Client: The target is a bacterial CSD domain-containing protein.

Target sequence: MAEKGKVKWFSNVKGFGFLRKEGEEKDIFVHYSVIQGEGYKRLNPDEEVEFEIVQGEKGPLAQNVVRHKKPKEEGAAEAASDAKKEGKKKEAPAKK

Starting minibinder: SEQELEDERIIREFIRELRRELREEVQRRLKHLTIESLKIMVAFYPEIFAEDYRDQLSERLFRRLVRRLKKEAKKVLPELIEENREQLEKNANQ

The two are predicted to dock like this:
Amino acid sequence: MAEKGKVKWFSNVKGFGFLRKEGEEKDIFVHYSVIQGEGYKRLNPDEEVEFEIVQGEKGPLAQNVVRHKKPKEEGAAEAASDAKKEGKKKEAPAKK
Amino acid sequence: SEQELEDERIIREFIRELRRELREEVQRRLKHLTIESLKIMVAFYPEIFAEDYRDQLSERLFRRLVRRLKKEAKKVLPELIEENREQLEKNANQ
Repeated sequence: MAEKGKVKWFSNVKGFGFLRKEGEEKDIFVHYSVIQGEGYKRLNPDEEVEFEIVQGEKGPLAQNVVRHKKPKEEGAAEAASDAKKEGKKKEAPAKK
Repeated sequence: SEQELEDERIIREFIRELRRELREEVQRRLKHLTIESLKIMVAFYPEIFAEDYRDQLSERLFRRLVRRLKKEAKKVLPELIEENREQLEKNANQ
């Protein structure tokens, strides 16, 4: 069943972070690939979200993360994240 | 074979880079980490790290790399915990 909580932190550069379930102090891992919706898969600190929790061998994981979308927040994150992502494009160490 | 030796050299360079980047990311997020969240982060980091290089590696080498990086991350975890023990324990009390 869907749980409610907030984003503790999310790295737009690395595409992962942690959510916190409402009423609990447990951190739940989130990868960008499980964020639902169209467009860029990003989360902002303290953003309200709904998600499912799956217990994996590595700990609790978020799935089917749905943002509590507000009309005024559309489009805000893309430019900054694109610049950061391009700057992070790395060449493999053995590539010289 | 020469290919196997070159693959091993490549993997070892990635291991060195993983250790450096993981330590940097832990420092960047340290005020927000507990020992429990650190464990989870370290468990997933090898795949996250390796994905940046997927298009530069054969699928076979990529899979072997991820396997090796996961093994290395398990070795690094206790080092990270000990190096940051005071702050991690402090965070857990909040």

Consultant: All structures and binding changes discussed here are computational predictions, not experimental observations.

Client: The first trial is Arg29Leu. In the binder's first helix, Arg29 rests against target Trp9 and Ser11. What happens?

Consultant: The variant underperforms badly in silico and has no reliable placement on the target. Leucine may lack the reach or flat, polar end that suits this spot.

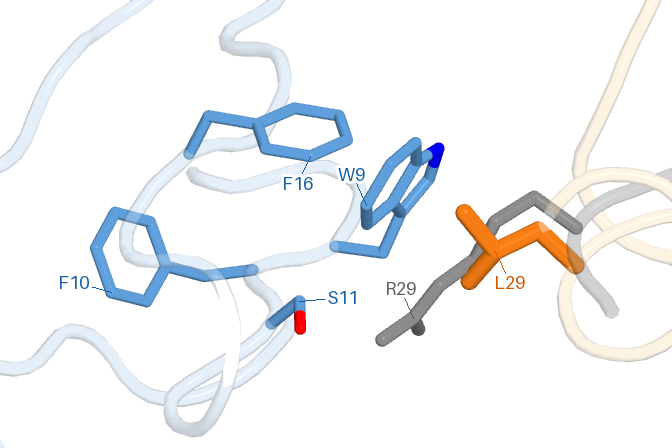
Arg29Leu near target Trp9 and Ser11, with the old side chain gray, the new orange and target residues blue. Only one of the repeated predictions is pictured each time, with dashes for its possible hydrogen bonds; some don't hold up in repeat predictions, and the text doesn't count them.

Client: What about Met41Val? This second-helix methionine touches target Phe16 and Phe18.

Consultant: Predicted affinity is about the same. Valine reaches both rings, so a smaller hydrophobic residue seems sufficient. Met41 stays.

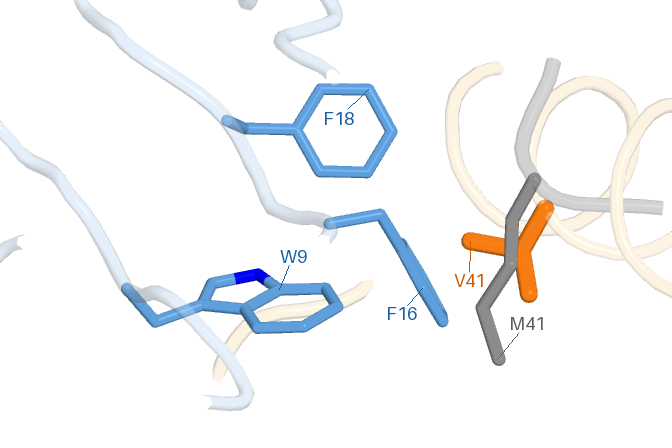
Met41Val beside target Trp9, Phe16 and Phe18.

Client: And Ser37Lys, in the same helix, where serine meets target Phe18 and Asp27?

Consultant: It is expected to hurt greatly. No dependable binding arrangement emerges. Although lysine could pair with aspartate, it probably needs more room than this position offers.

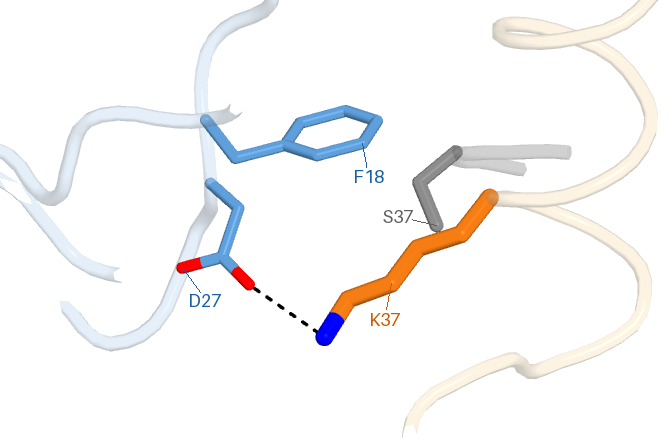
Ser37Lys with target Phe18 and Asp27.

Client: Met41Phe returns to the methionine against target Phe16 and Phe18. How does it fare?

Consultant: The modelled interface deteriorates sharply, leaving the binder's placement uncertain. Since methionine and valine both fit, the rigid ring may be too bulky.

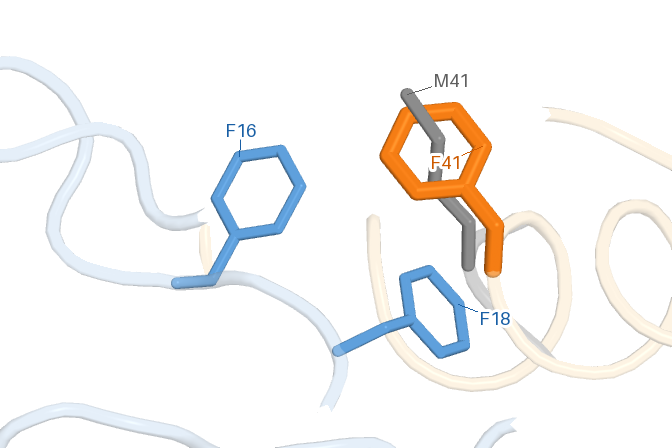
Met41Phe facing target Phe16 and Phe18.

Client: What does Arg29Tyr do where arginine meets target Trp9 and Ser11?

Consultant: It outperforms the start in silico and becomes the incumbent. Tyrosine keeps both partners, its ring plausibly fitting tryptophan better. Elsewhere, binder Glu25, Ile48 and Tyr53 gain contacts with target Lys14, Phe29 and Pro93, respectively.

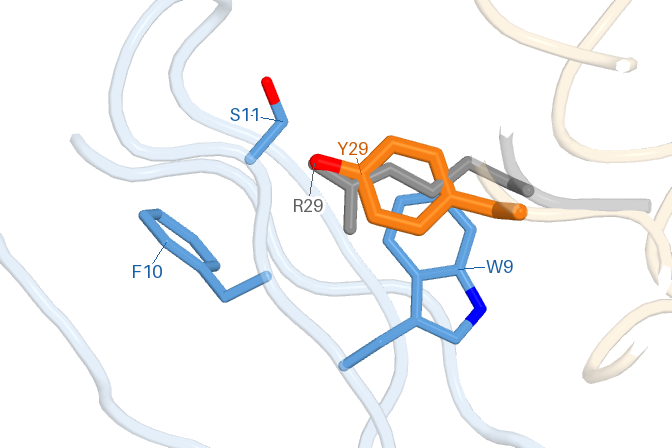
Arg29Tyr alongside target Trp9, Phe10 and Ser11.

Client: With Tyr29 carried forward, what about Tyr45Ser? Tyr45, in the second helix, leans on target Phe16.

Consultant: This is expected to be a much weaker binder. Serine makes no lasting target contact, and a new hydrogen bond from binder Glu25 to target Ser11 does not compensate. Losing the ring's packing is the likely cost.

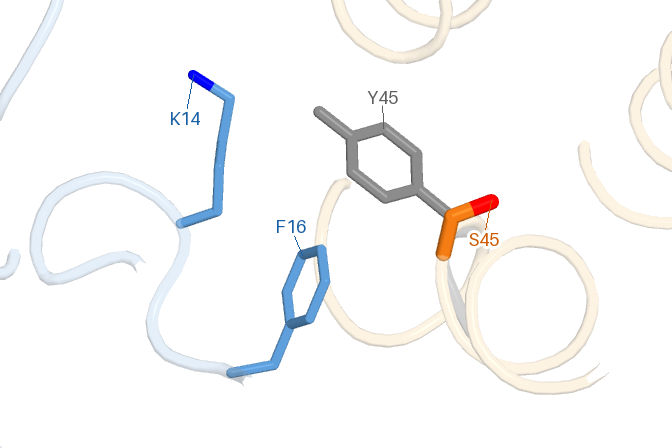
Tyr45Ser near target Lys14 and Phe16.

Client: And Tyr45Phe, at that same contact with target Phe16?

Consultant: It performs on a par with the incumbent in silico. Phenylalanine preserves the contact, suggesting that the ring matters more than the hydroxyl. Tyr45 remains.

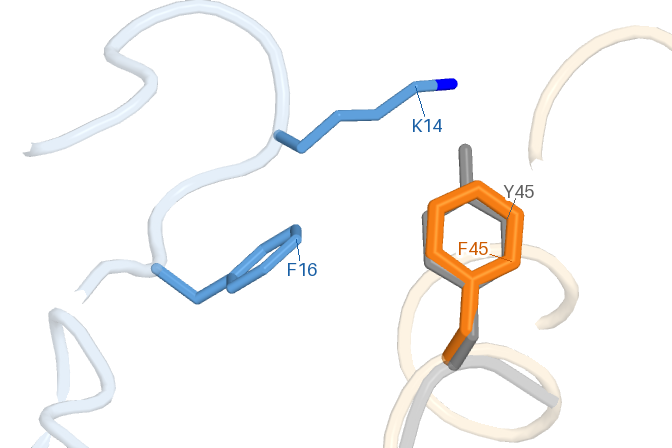
Tyr45Phe near target Lys14 and Phe16.

Client: Tyr29Gln puts an amide where the ring meets target Trp9 and Ser11. What follows?

Consultant: It is expected to reduce affinity. Glutamine keeps only Trp9, while binder Met41 loses target Trp9 and binder Ile10 loses target Ala94. The amide probably offers too little packing surface.

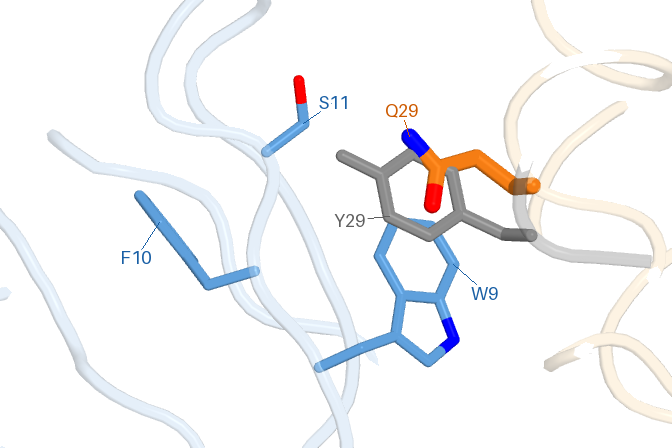
Tyr29Gln with target Trp9, Phe10 and Ser11.

Client: How about Phe44Asn? This second-helix ring touches target Phe29, Lys58 and Leu61.

Consultant: Predicted binding hardly changes, and the incumbent stays. Asparagine retains Phe29 and Lys58 but not Leu61, and binder Ala43 loses its backbone hydrogen bond to target Lys58. A large hydrophobic group appears optional here.

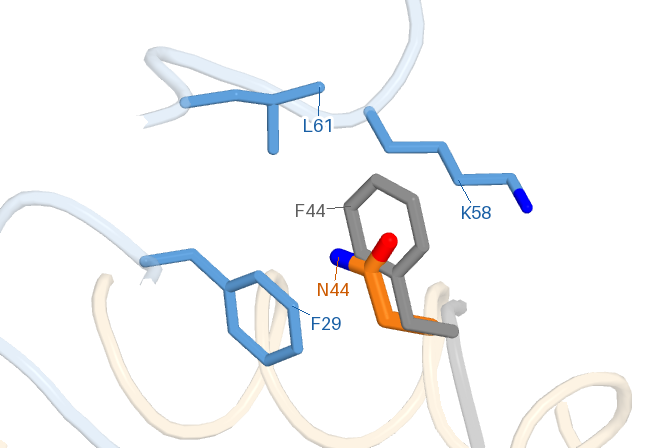
Phe44Asn among target Phe29, Lys58 and Leu61.

Client: Next is His32Glu, in the first helix. Histidine lies against target Trp9, and its backbone hydrogen-bonds to target Lys8.

Consultant: The substitution is expected to be roughly neutral and is not kept. Both interactions persist, which makes sense for a bond that uses the backbone.

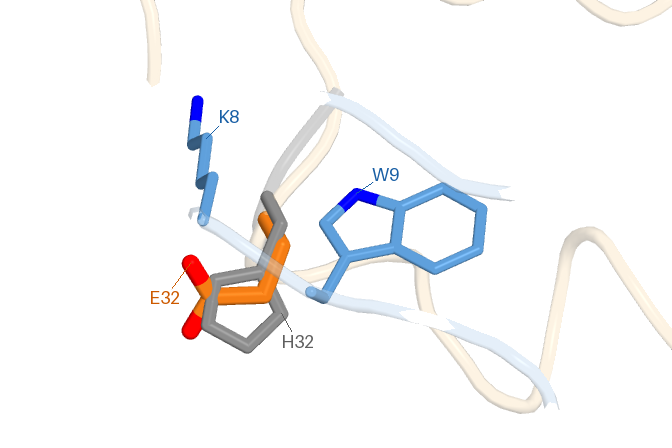
His32Glu beside target Lys8 and Trp9.

Client: What of Tyr29Lys, again replacing the ring against target Trp9 and Ser11?

Consultant: The modelled interface deteriorates severely. Lysine touches only Trp9, and binder Met41 loses its contact with that tryptophan. A flexible, charged chain seems a poor replacement for a broad, flat surface.

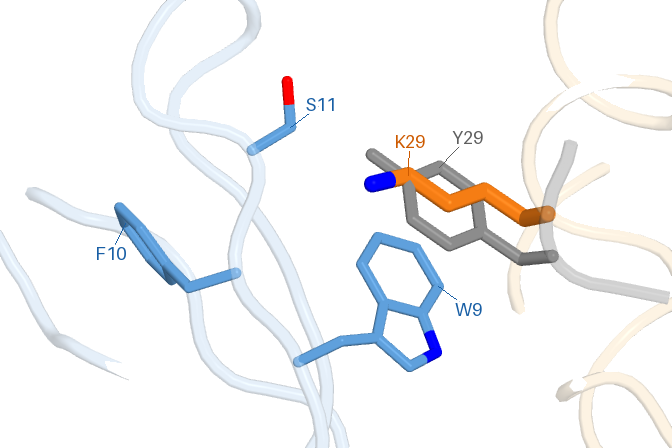
Tyr29Lys with target Trp9, Phe10 and Ser11.

Client: And Glu21Phe? This first-helix glutamate forms salt bridges with target Lys14 and Lys90.

Consultant: A far weaker binder is expected. Phenylalanine merely grazes Lys14, though binder Glu25 gains a hydrogen bond to target Ser11. Removing both charge pairs probably explains the drop.

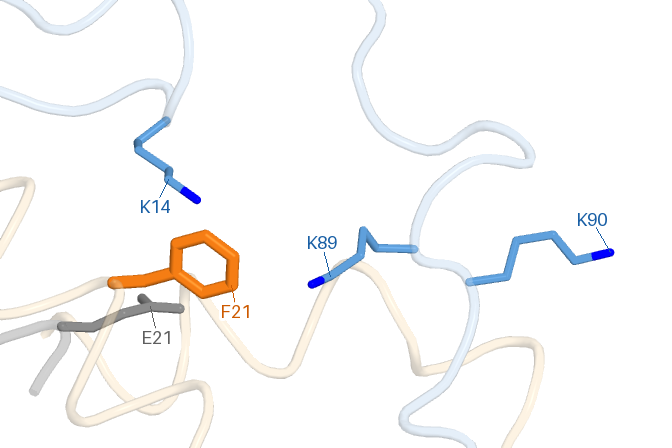
Glu21Phe near target Lys14, Lys89 and Lys90.

Client: Ile48Met changes a second-helix residue that touches target Lys14, Phe16 and Phe29. How does it compare?

Consultant: It underperforms the incumbent in silico. Methionine keeps both phenylalanines but trades target Lys14 for His31. Isoleucine's stiffer, branched shape may fill this space better.

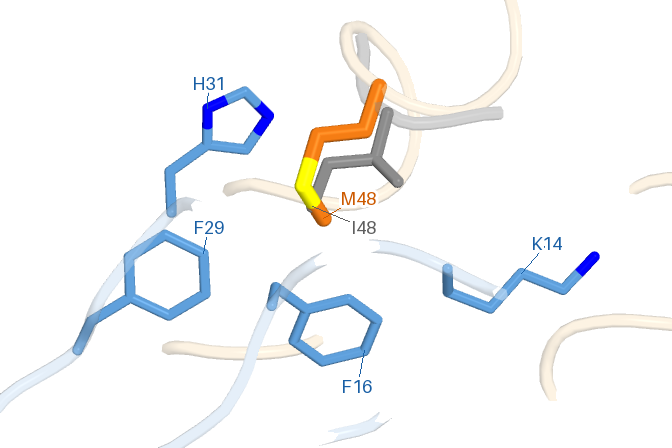
Ile48Met among target Lys14, Phe16, Phe29 and His31.

Client: Further along that helix, Asp52 sits against target Lys90. What does Asp52Gln do?

Consultant: Expected affinity stays level, so Asp52 remains. Glutamine hydrogen-bonds to target Lys14, touches target Lys88 and Lys90, and pairs backbones with the latter. Binder Glu51 and Gln56 also gain contacts, while Ile10 loses target Ala94. Added contacts need not mean tighter predicted binding.

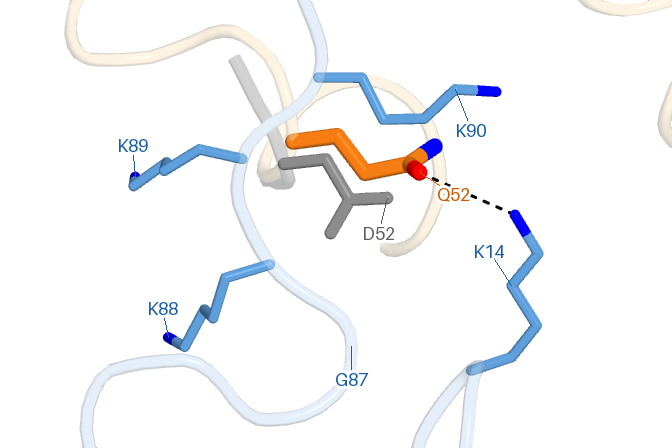
Asp52Gln with target Lys14, Lys88 and Lys90.

Client: And Tyr53Ile next door, where tyrosine lies along target Lys90 through Pro93?

Consultant: There is little difference in silico, and the incumbent stands. Isoleucine has no persistent target contact, and binder Ile10 loses target Ala94. Packing against this probably flexible tail may contribute little.

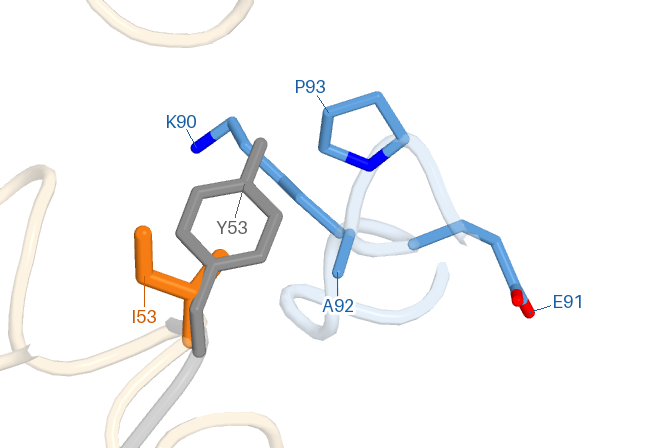
Tyr53Ile along target Lys90, Glu91, Ala92 and Pro93.

Client: What about Glu25Asp, at the first-helix acid touching target Lys14?

Consultant: It is expected neither to help nor to hurt appreciably, and is not retained. Aspartate forms a salt bridge with Lys14, and binder Tyr45 gains a hydrogen bond to the same lysine, while binder Tyr53 loses target Pro93. Either acid seems acceptable.

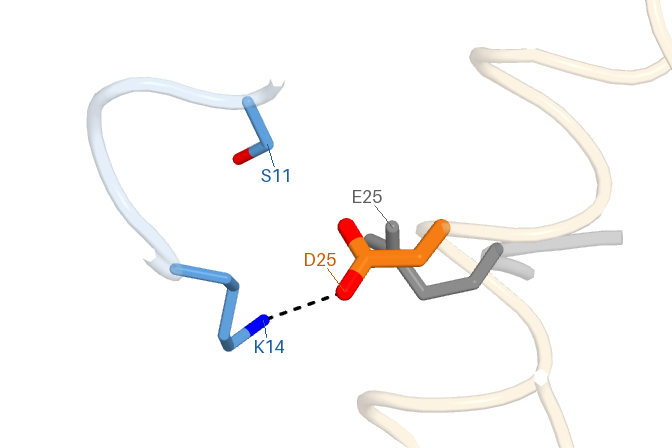
Glu25Asp beside target Ser11 and Lys14.

Client: How does Phe44His fare, replacing the ring against target Phe29, Lys58 and Leu61?

Consultant: The modelled interface improves, making this the incumbent. Histidine touches Phe29 and Lys58 but not Leu61, and binder Ala43 loses its backbone hydrogen bond to Lys58. Asparagine shows the same pattern without a benefit, so the contacts do not explain the gain. A compact, polar ring may suit the site.

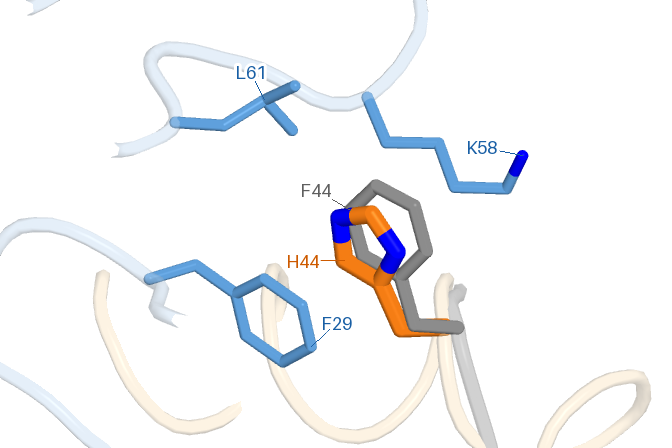
Phe44His among target Phe29, Lys58 and Leu61.

Client: Which design is best overall?

Consultant: Arg29Tyr/Phe44His, which is expected to be a much stronger binder than the start and has a confidently modelled interface.

Its sequence: SEQELEDERIIREFIRELRRELREEVQRYLKHLTIESLKIMVAHYPEIFAEDYRDQLSERLFRRLVRRLKKEAKKVLPELIEENREQLEKNANQ

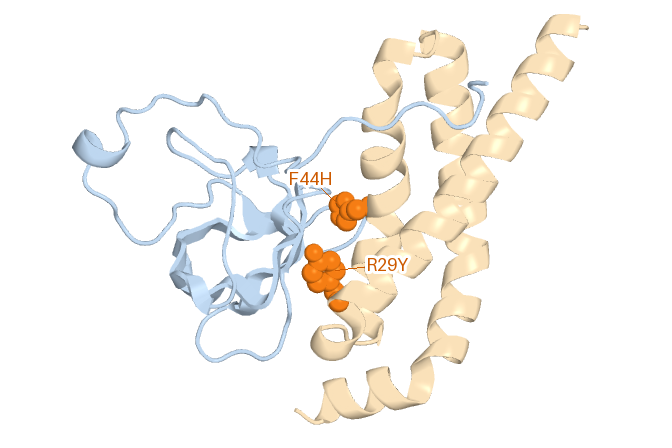
The whole Arg29Tyr/Phe44His complex, with the target pale blue, the binder pale orange and the substituted side chains as orange spheres.

Client: What does this target want from a binder?

Consultant: The predictions favor covering the target's aromatic strand surface, formed by Trp9, Phe16, Phe18 and Phe29, with well-fitted side chains. On the binder, that means tyrosine at 29, methionine or valine at 41, histidine at 44, tyrosine or phenylalanine at 45 and isoleucine at 48. They also favor keeping the small serine at 37, and glutamate at 21 to pair with target Lys14 and Lys90. Binder positions 25, 32, 52 and 53 tolerate the substitutions tried.

The predictions argue against leucine, lysine or glutamine at 29, lysine at 37, phenylalanine at 21 or 41, serine at 45 and methionine at 48. Even on this aromatic surface, a ring is expected to help only where it fits.